# Nanobody mutations at a surface of the oxaloacetate decarboxylase alpha chain

The target was the oxaloacetate decarboxylase alpha chain, or possibly a single domain of it.

Target sequence: MSNKVETLGPVIGAFLKYEATPLTRVAATAAKGTKAGTFVDAPLRDGKKLLALTDEDGGKVLVQPHNCVIDLSLVKAADVNAAASTGGNLEGLKKDGDPYGIVYQGTPQA

The site combined strand residues (Tyr18, Glu19, Cys68, Val69 and Ile102 to Gln105), loop residues (Ala20, His66, Asn67 and Gly101) and helical residues (Thr24 and Asp98 to Tyr100). The binder was a nanobody, numbered sequentially rather than by an antibody scheme.

Starting binder: DVQLQASGGGSVQAGGSLRLSCVASQNLSSFGQLGWYRQVPGSQRERVALILRDFTLYAGSVEGRFTISRDNAKNSIYLQMNNLKPEDSAVYYCRATSERPYWGQGTQVTVSS

Structure prediction before any mutation:
């Protein structure tokens, strides 16, 4: 509540609305300059992508690979479409997340 | 090995109620998400309801009529289905998800006009 992160830009809570446990968050390799709210490759996802919850720092972003609710309202629709492993659309992205308990909600930005 | 046993299906008239049950072979606390899915022949399984901690989500077609709940002491997940409609007829599957999904065998729900 007294944290000043809100005045500096998006925080994890802008994207990650619920999670079963923070203990399953992991650091994923990301290109320098990767921004929170874009999709990154993650190990053991067979080419499926996860949403970066943080800006890149030291070659890493934070992701939640398991059992969470992700709000896409600050995520670009083009990024959603490109991240989907099938269909090139939001429904394809939702199918990617479902076996891992990732629930995508919200309307991506046009 | 995780096993889920779904029960409580049956035939009812439209407007009726059923309560589905699903008993897990492990403590429900070992899963991050619990849910019910349903499938009609020729279609893909669709999510009906889920619970993740205090968060619940329902398919729009069942919101206000179905309620998912859990009883940790009984390792059980429930789906209370009220005001049933013919379009609710399907095989219902419970699911429990940790690093991967685990599925029950399913229980048939048939709603007549």
């Amino acid at each position: 509540m007294s944290n000043k992160v809100e005045t500096l830009g998006p925080v994890i809570g802008a994207f990650l609305k619920y999670e079963a446990t923070p203990l399953t968050r992991v650091a994923a390799t990301a290109a320098k300059g990767t921004k929170a709210g874009t999709f990154v490759d993650a190990p053991l996802r067979d080419g499926k992508k996860l949403l970066a919850l943080t800006d890149e720092d030291g070659g890493k972003v934070l992701v939640q690979p398991h059992n969470c609710v992700i709000d896409l309202s600050l995520v670009k629709a083009a990024d959603v479409n490109a991240a989907a492993s099938t269909g090139g659309n939001l429904e394809g992205l939702k199918k990617d997340g479902d076996p891992y308990g990732i629930v995508y909600q919200g309307t991506p930005q046009a | 090995d995780v096993q889920l046993q779904a029960s409580g299906g049956g035939s009812v008239q439209a407007g009726g109620s059923l309560r589905l049950s699903c008993v897990a072979s492990q403590n429900l606390s070992s899963f991050g998400q619990l849910g019910w899915y349903r499938q009609v022949p020729g279609s893909q399984r669709e999510r009906v309801a889920l619970i993740l901690r205090d968060f619940t989500l329902y398919a729009g077609s069942v919101e206000g009529r179905f309620t998912i709940s859990r009883d940790n002491a009984k390792n059980s997940i429930y789906l209370q289905m009220n005001n049933l409609k013919p379009e609710d007829s399907a095989v219902y599957y419970c699911r429990a998800t940790s690093e991967r999904p685990y599925w029950g065998q399913g229980t048939q729900v048939t709603v007549s006009s």

All structures and binding effects described here were computed, not measured. Each step mutated the incumbent, the best design up to that point, and was compared with it.

## CDR2 and CDR3 beside the target strands

In step 1, L52I+T97S+S98R was predicted to make the interaction much weaker than the incumbent's. In CDR2, Leu52 had rested against target Glu19, Ala20, Asn67 and Cys68, and isoleucine traded Asn67 for Tyr18. In CDR3, Ser97 gained a hydrogen bond to target Asn67 and Arg98 kept the backbone bond to it. Binder Gln33 lost its packing against target Gly101, but these modest shifts did not explain so large a drop.

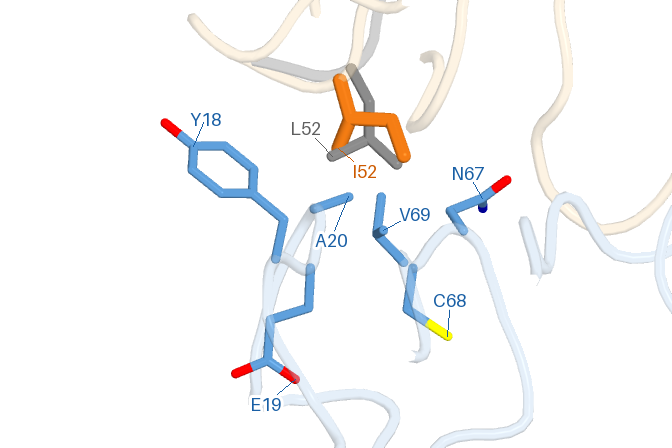
L52I near target Tyr18 to Ala20 and Asn67 to Val69, with the old side chain gray, the new one orange and target residues blue. Here and below, any dashes link polar atoms that lie close in one sampled model; the text counts only contacts that most of the models share.

Predicted binding by the L52Y+R53W+E99N variant of step 2 trailed that of the incumbent. Binder Tyr52 formed hydrogen bonds to the backbone of target Cys68 and Gly101, but left Glu19 and Ala20. Binder Trp53 only grazed the surface, giving up arginine's bond to the Glu19 backbone, while position 99 remained marginal. The lost CDR2 contacts may have outweighed the new ones.

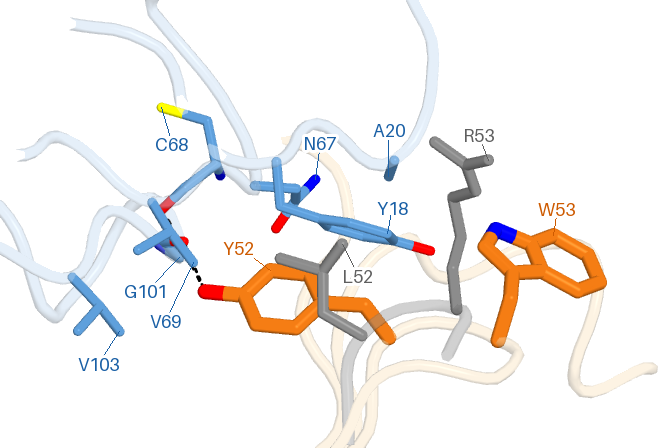
L52Y and R53W with target Tyr18, Ala20, Asn67 to Val69 and Gly101.

In step 3, L52Y+R53N+S98T severely hurt predicted binding. The variant could not be placed reliably on the target, so its contacts were unknown. It again altered both CDR2 residues that had met target Glu19 and Ala20, although no single mutation could be blamed.

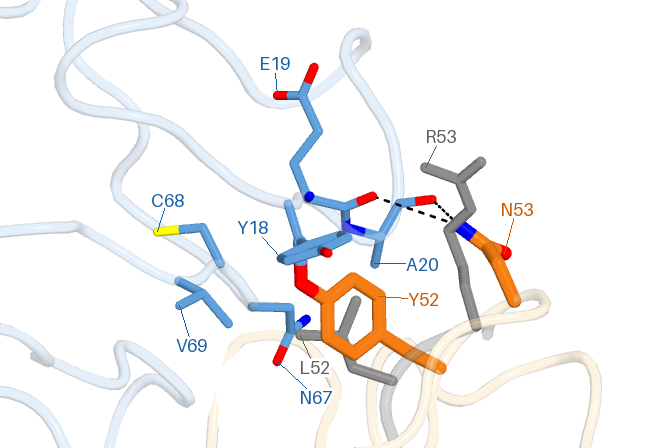
L52Y and R53N beside target Tyr18 to Ala20 and Asn67 to Val69.

With F55Y+R95Y+E99S in place in step 4, the binder was predicted to underperform the incumbent by a wide margin. No dependable complex emerged. Binder Arg95 had formed a salt bridge with target Asp98, which neutral tyrosine cannot reproduce. That loss was a plausible cause, but the other mutations were not separated from it.

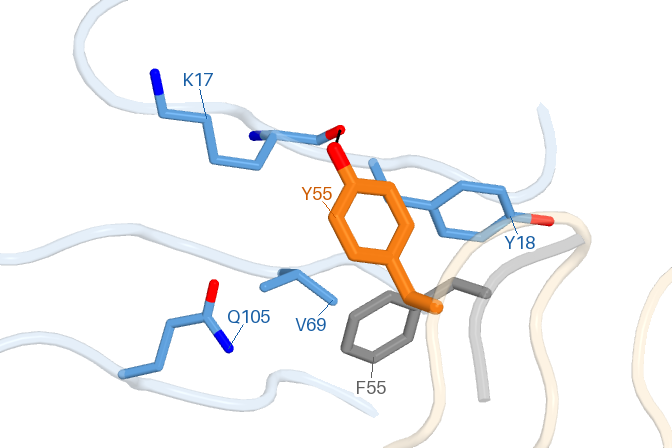
F55Y near target Lys17, Tyr18, Val69 and Gln105.

Had F55N been adopted in step 5, the target was expected to be held far more weakly. The binding mode became uncertain. Phe55 in CDR2 had lain against target Tyr18 and Val69, and a small polar amide was probably a poor substitute for a ring on this hydrophobic patch.

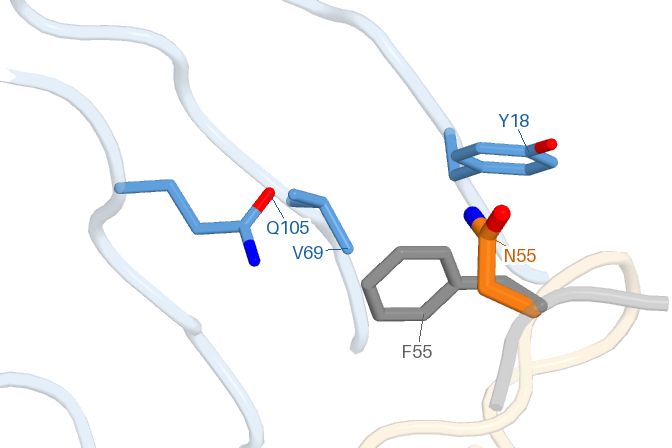
F55N, overlaid on the incumbent's pose, with target Tyr18, Val69 and Gln105.

## The end of CDR3

With R100W in place in step 6, predicted binding was much weaker than for the incumbent. Binder Arg100 had only brushed target Pro99, yet the variant had no well-defined position on the target. Direct contacts did not explain this, and the bulky indole may instead have disturbed the loop.

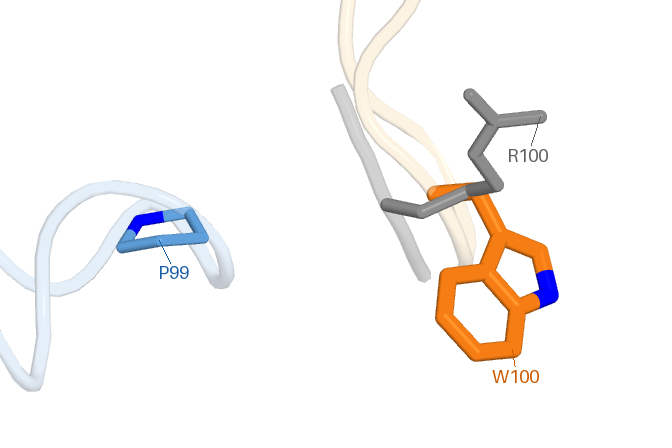
R100W, overlaid on the incumbent's pose, beside target Pro99.

Relative to the incumbent, P101F in step 7 greatly weakened the modelled interaction. Binder Pro101 had rested against target Pro99, and the variant could not be docked with confidence. Phenylalanine adds bulk and removes proline's backbone constraint, either of which could have reshaped CDR3.

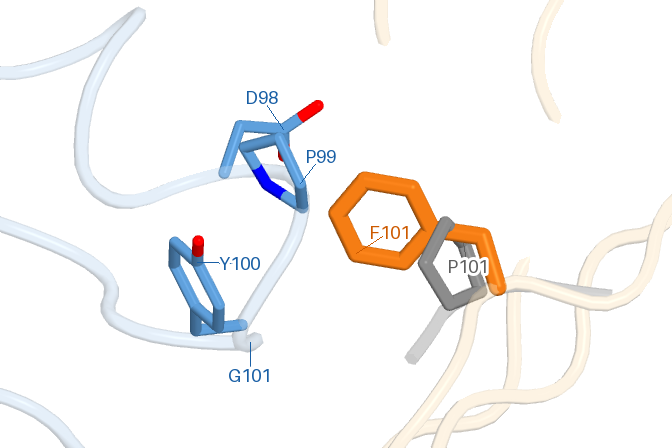
P101F, overlaid on the incumbent's pose, with target Asp98 to Gly101.

## The three loops around target Asn67

In step 8, computed binding by L52W+R53L+S98D fell far below that of the incumbent. No reliable arrangement was found. Tryptophan may have crowded the space occupied by binder Leu52, and leucine could not replace the side-chain hydrogen bond from binder Arg53 to target Glu19. The share of each mutation was unresolved.

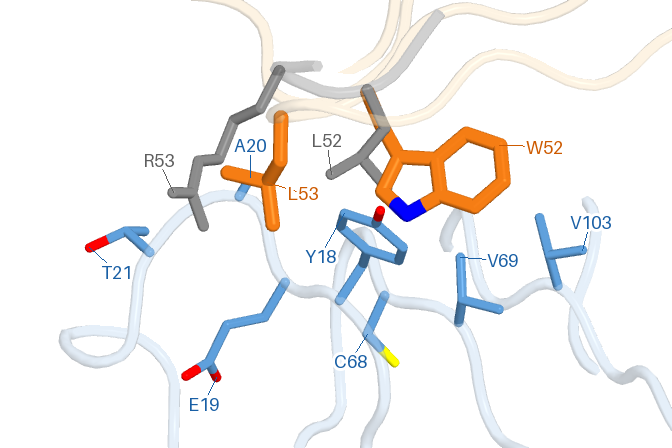
L52W and R53L, overlaid on the incumbent's pose, near target Tyr18 to Thr21, Cys68 and Val69.

The Q33L+F55K+S98N change of step 9 was predicted to hurt binding badly. It too left the complex undefined. Leucine removed the CDR1 amide that had bonded to the target Gly101 backbone, and lysine put a charge in place of the ring beside target Tyr18 and Val69. The loss of that ring may have sufficed, judging from step 5.

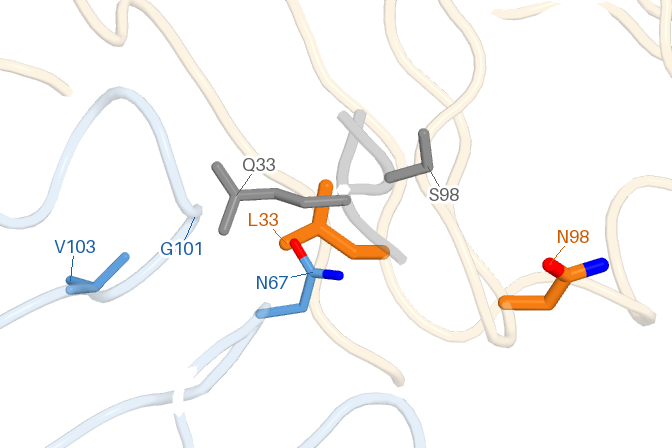
Q33L and S98N with target Asn67, Gly101 and Val103.

With Q33M in place in step 10, the binder appeared in the model to outbind the incumbent. Methionine gave up glutamine's hydrogen bond to target Gly101 but stayed against that residue, reached Val103, and bonded to Asn67 through its own backbone. Binder Thr97 also settled against target Tyr100. A flexible nonpolar chain apparently suited this spot better than an amide, and Q33M was carried forward.

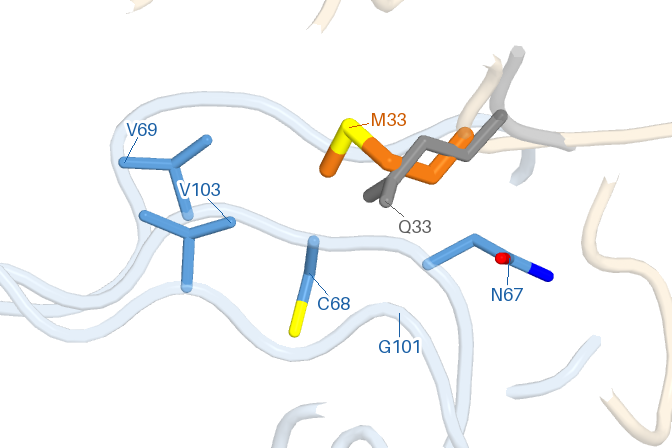
Q33M among target Asn67 to Val69, Gly101 and Val103.

On adoption of R53K+S98T+E99L in step 11, the target was predicted to be held more tightly. Binder Lys53 kept the bond to the target Glu19 backbone and added packing and a backbone-directed bond at Ala20. Binder Thr98 preserved the main-chain bond to target Asn67. Binder Leu99 lay against target His66, which glutamate had hardly reached. Either set of new contacts could have helped, and all three mutations entered the incumbent together.

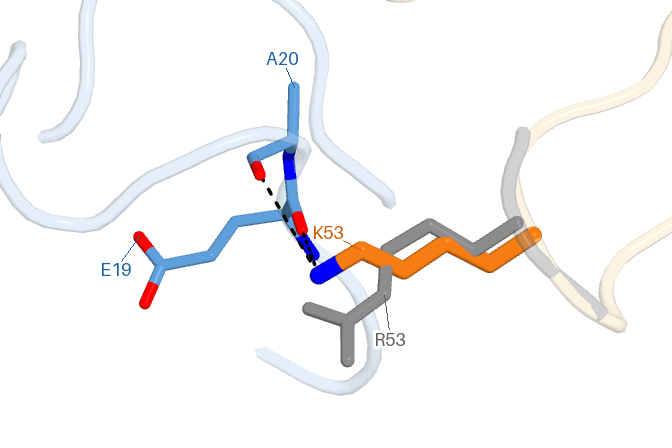
R53K beside target Glu19 and Ala20.

With G32S+T97G+T98D in place in step 12, expected binding was far weaker than for the incumbent. The variant's placement was unreliable. Glycine removed the side chain that had met target Tyr100, while serine in CDR1 added bulk and aspartate in CDR3 added charge near target Asn67. Their effects could not be separated.

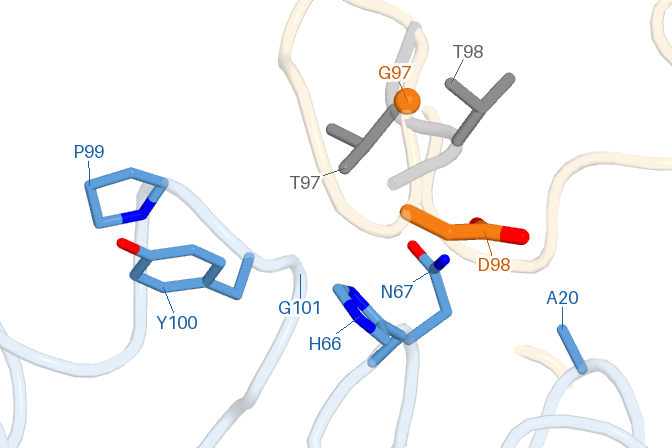
T98D and T97G, overlaid on the incumbent's pose, with target His66, Asn67 and Pro99 to Gly101.

Relative to the incumbent, T97R in step 13 made the predicted interaction much weaker. Arginine retained threonine's contact with target Tyr100 and added hydrogen bonds to Asn67 and the backbone of Pro99 and Tyr100. However, binder Met33 lost its bond to Asn67 and its contact with Val103, and binder Leu52 left Ala20. The long side chain seemed to gain its contacts at the expense of the other loops.

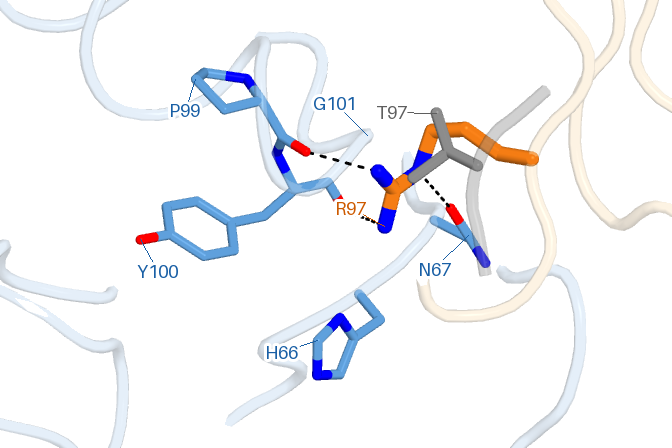
T97R among target His66, Asn67 and Pro99 to Gly101.

## The Val103 face and adjoining loops

In step 14, modelled binding by the F55L variant trailed that of the incumbent. Binder Phe55 by then spanned target Tyr18, Val69, Val103 and Gln105, whereas leucine reached only Tyr18. The bonds from binder Met33 to Asn67 and Lys53 to Glu19 also disappeared. Leucine cost less than asparagine had, suggesting that both hydrophobicity and the breadth of the ring mattered.

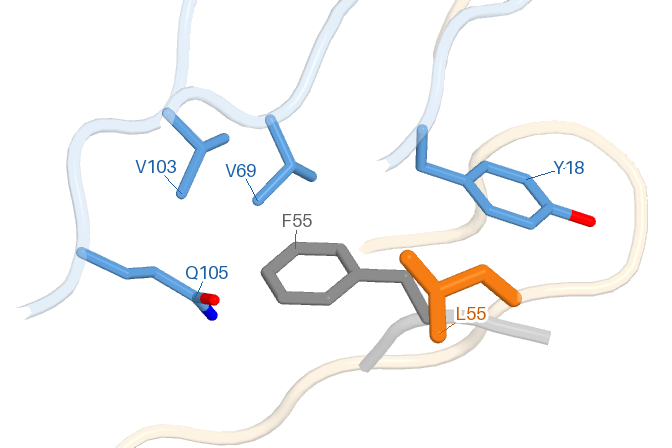
F55L with target Tyr18, Val69, Val103 and Gln105.

The M33K change of step 15 was strongly detrimental to predicted binding. No trustworthy pose remained. Lysine resembles methionine in length and flexibility, so the likely problem was burying a charge against target Gly101 and Val103.

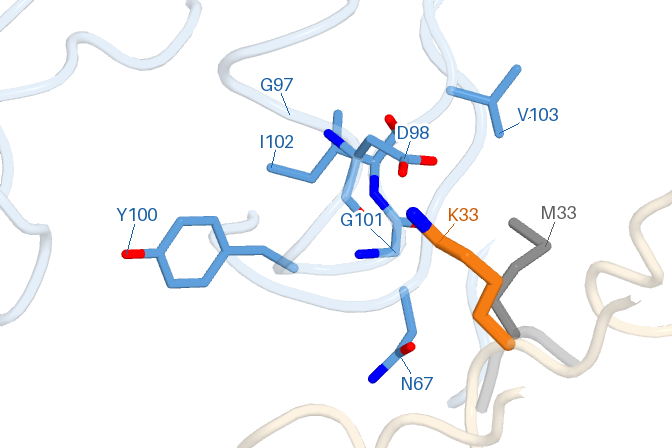
M33K, overlaid on the incumbent's pose, near target Asn67, Asp98 and Tyr100 to Val103.

With G32Q in place in step 16, the binder was expected to underperform the incumbent substantially. Binder Gly32 had only skirted target Ala20 and Asn67, whereas glutamine contacted both and hydrogen-bonded to Asn67. Meanwhile the salt bridge from framework Arg47 to target Asp98 was lost, as were the bonds from binder Met33 to Asn67 and Lys53 to Glu19. Filling this gap probably displaced the binder.

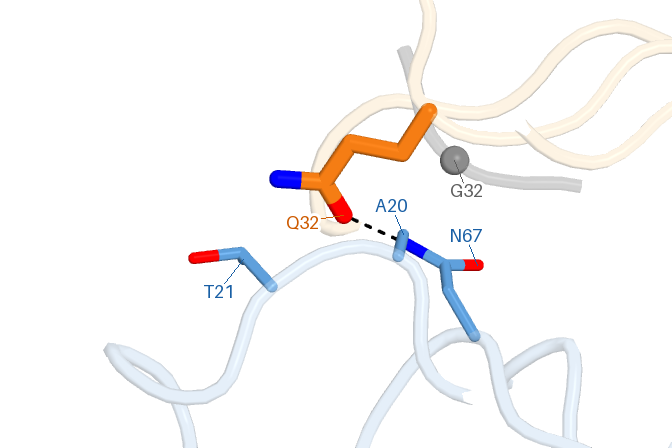
G32Q beside target Ala20, Thr21 and Asn67.

Had M33F+L52K+P101G been adopted in step 17, the predicted hold on the target would have been far weaker. The complex could not be modelled with confidence. A rigid ring replaced the flexible methionine beside target Val103, a charge replaced the leucine against target Tyr18 to Ala20, and CDR3 lost its proline. Any of these could have contributed.

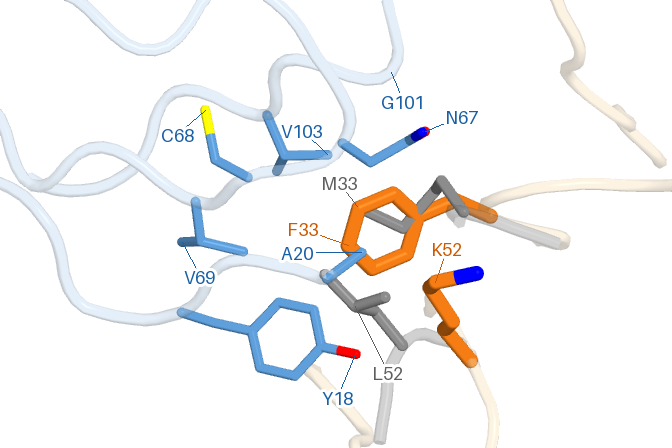
M33F and L52K with target Tyr18, Ala20, Asn67 to Val69, Gly101 and Val103.

With L50V+L57K+T97N in place in step 18, predicted binding was stronger than for the incumbent. Positions 50 and 57 in CDR2 remained at the fringe, near target Val103. Binder Asn97 exchanged threonine's packing against target Tyr100 for a hydrogen bond to the Pro99 backbone, and framework Arg47 gained contact with Val103. Binder Lys53 lost its bond to Ala20, and binder Pro101 left target Pro99. Unlike arginine, the compact amide spared the Met33 contacts, but its contribution was not isolated. All three mutations were retained.

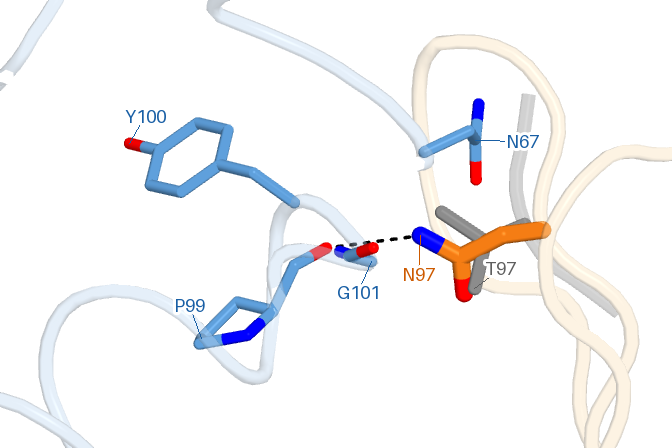
T97N with target Asn67 and Pro99 to Gly101.

## The complete interface

The best design overall combined Q33M+L50V+R53K+L57K+T97N+S98T+E99L. It was predicted to bind far better than the starting nanobody, with a confidently modelled interface.

Final binder: DVQLQASGGGSVQAGGSLRLSCVASQNLSSFGMLGWYRQVPGSQRERVAVILKDFTKYAGSVEGRFTISRDNAKNSIYLQMNNLKPEDSAVYYCRANTLRPYWGQGTQVTVSS

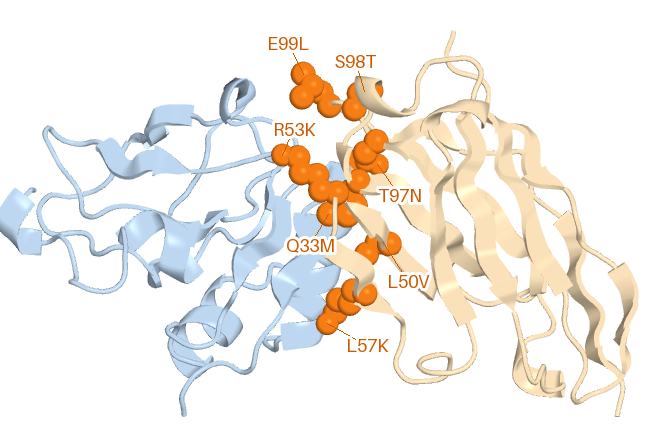
The whole final complex, with the target pale blue, the binder pale orange and side chains that differ from the start shown as orange spheres.

The predictions favored a binder with nonpolar side chains over the target strands. Flexible, uncharged Met33 suited target Gly101 and Val103, aromatic Phe55 covered Tyr18, Val69 and Val103, and Leu52 fitted against Tyr18 to Ala20. Polar contacts surrounded these: binder Arg47 and Arg95 supplied positive charge to target Asp98, with Tyr37 adding a hydrogen bond, while the binder backbone at positions 33 and 98 bonded to target Asn67.

Improved combinations placed a hydrogen-bond donor, Lys53, at the target Glu19 backbone, a compact polar Asn97 at the Pro99 backbone and a nonpolar Leu99 against His66, although none was tested alone. The predictions disfavored lysine at binder position 33, smaller or polar replacements for Phe55, long side chains at 32 and 97, and large aromatics at 100 and 101. New hydrogen bonds were best avoided when they came at the cost of established contacts elsewhere.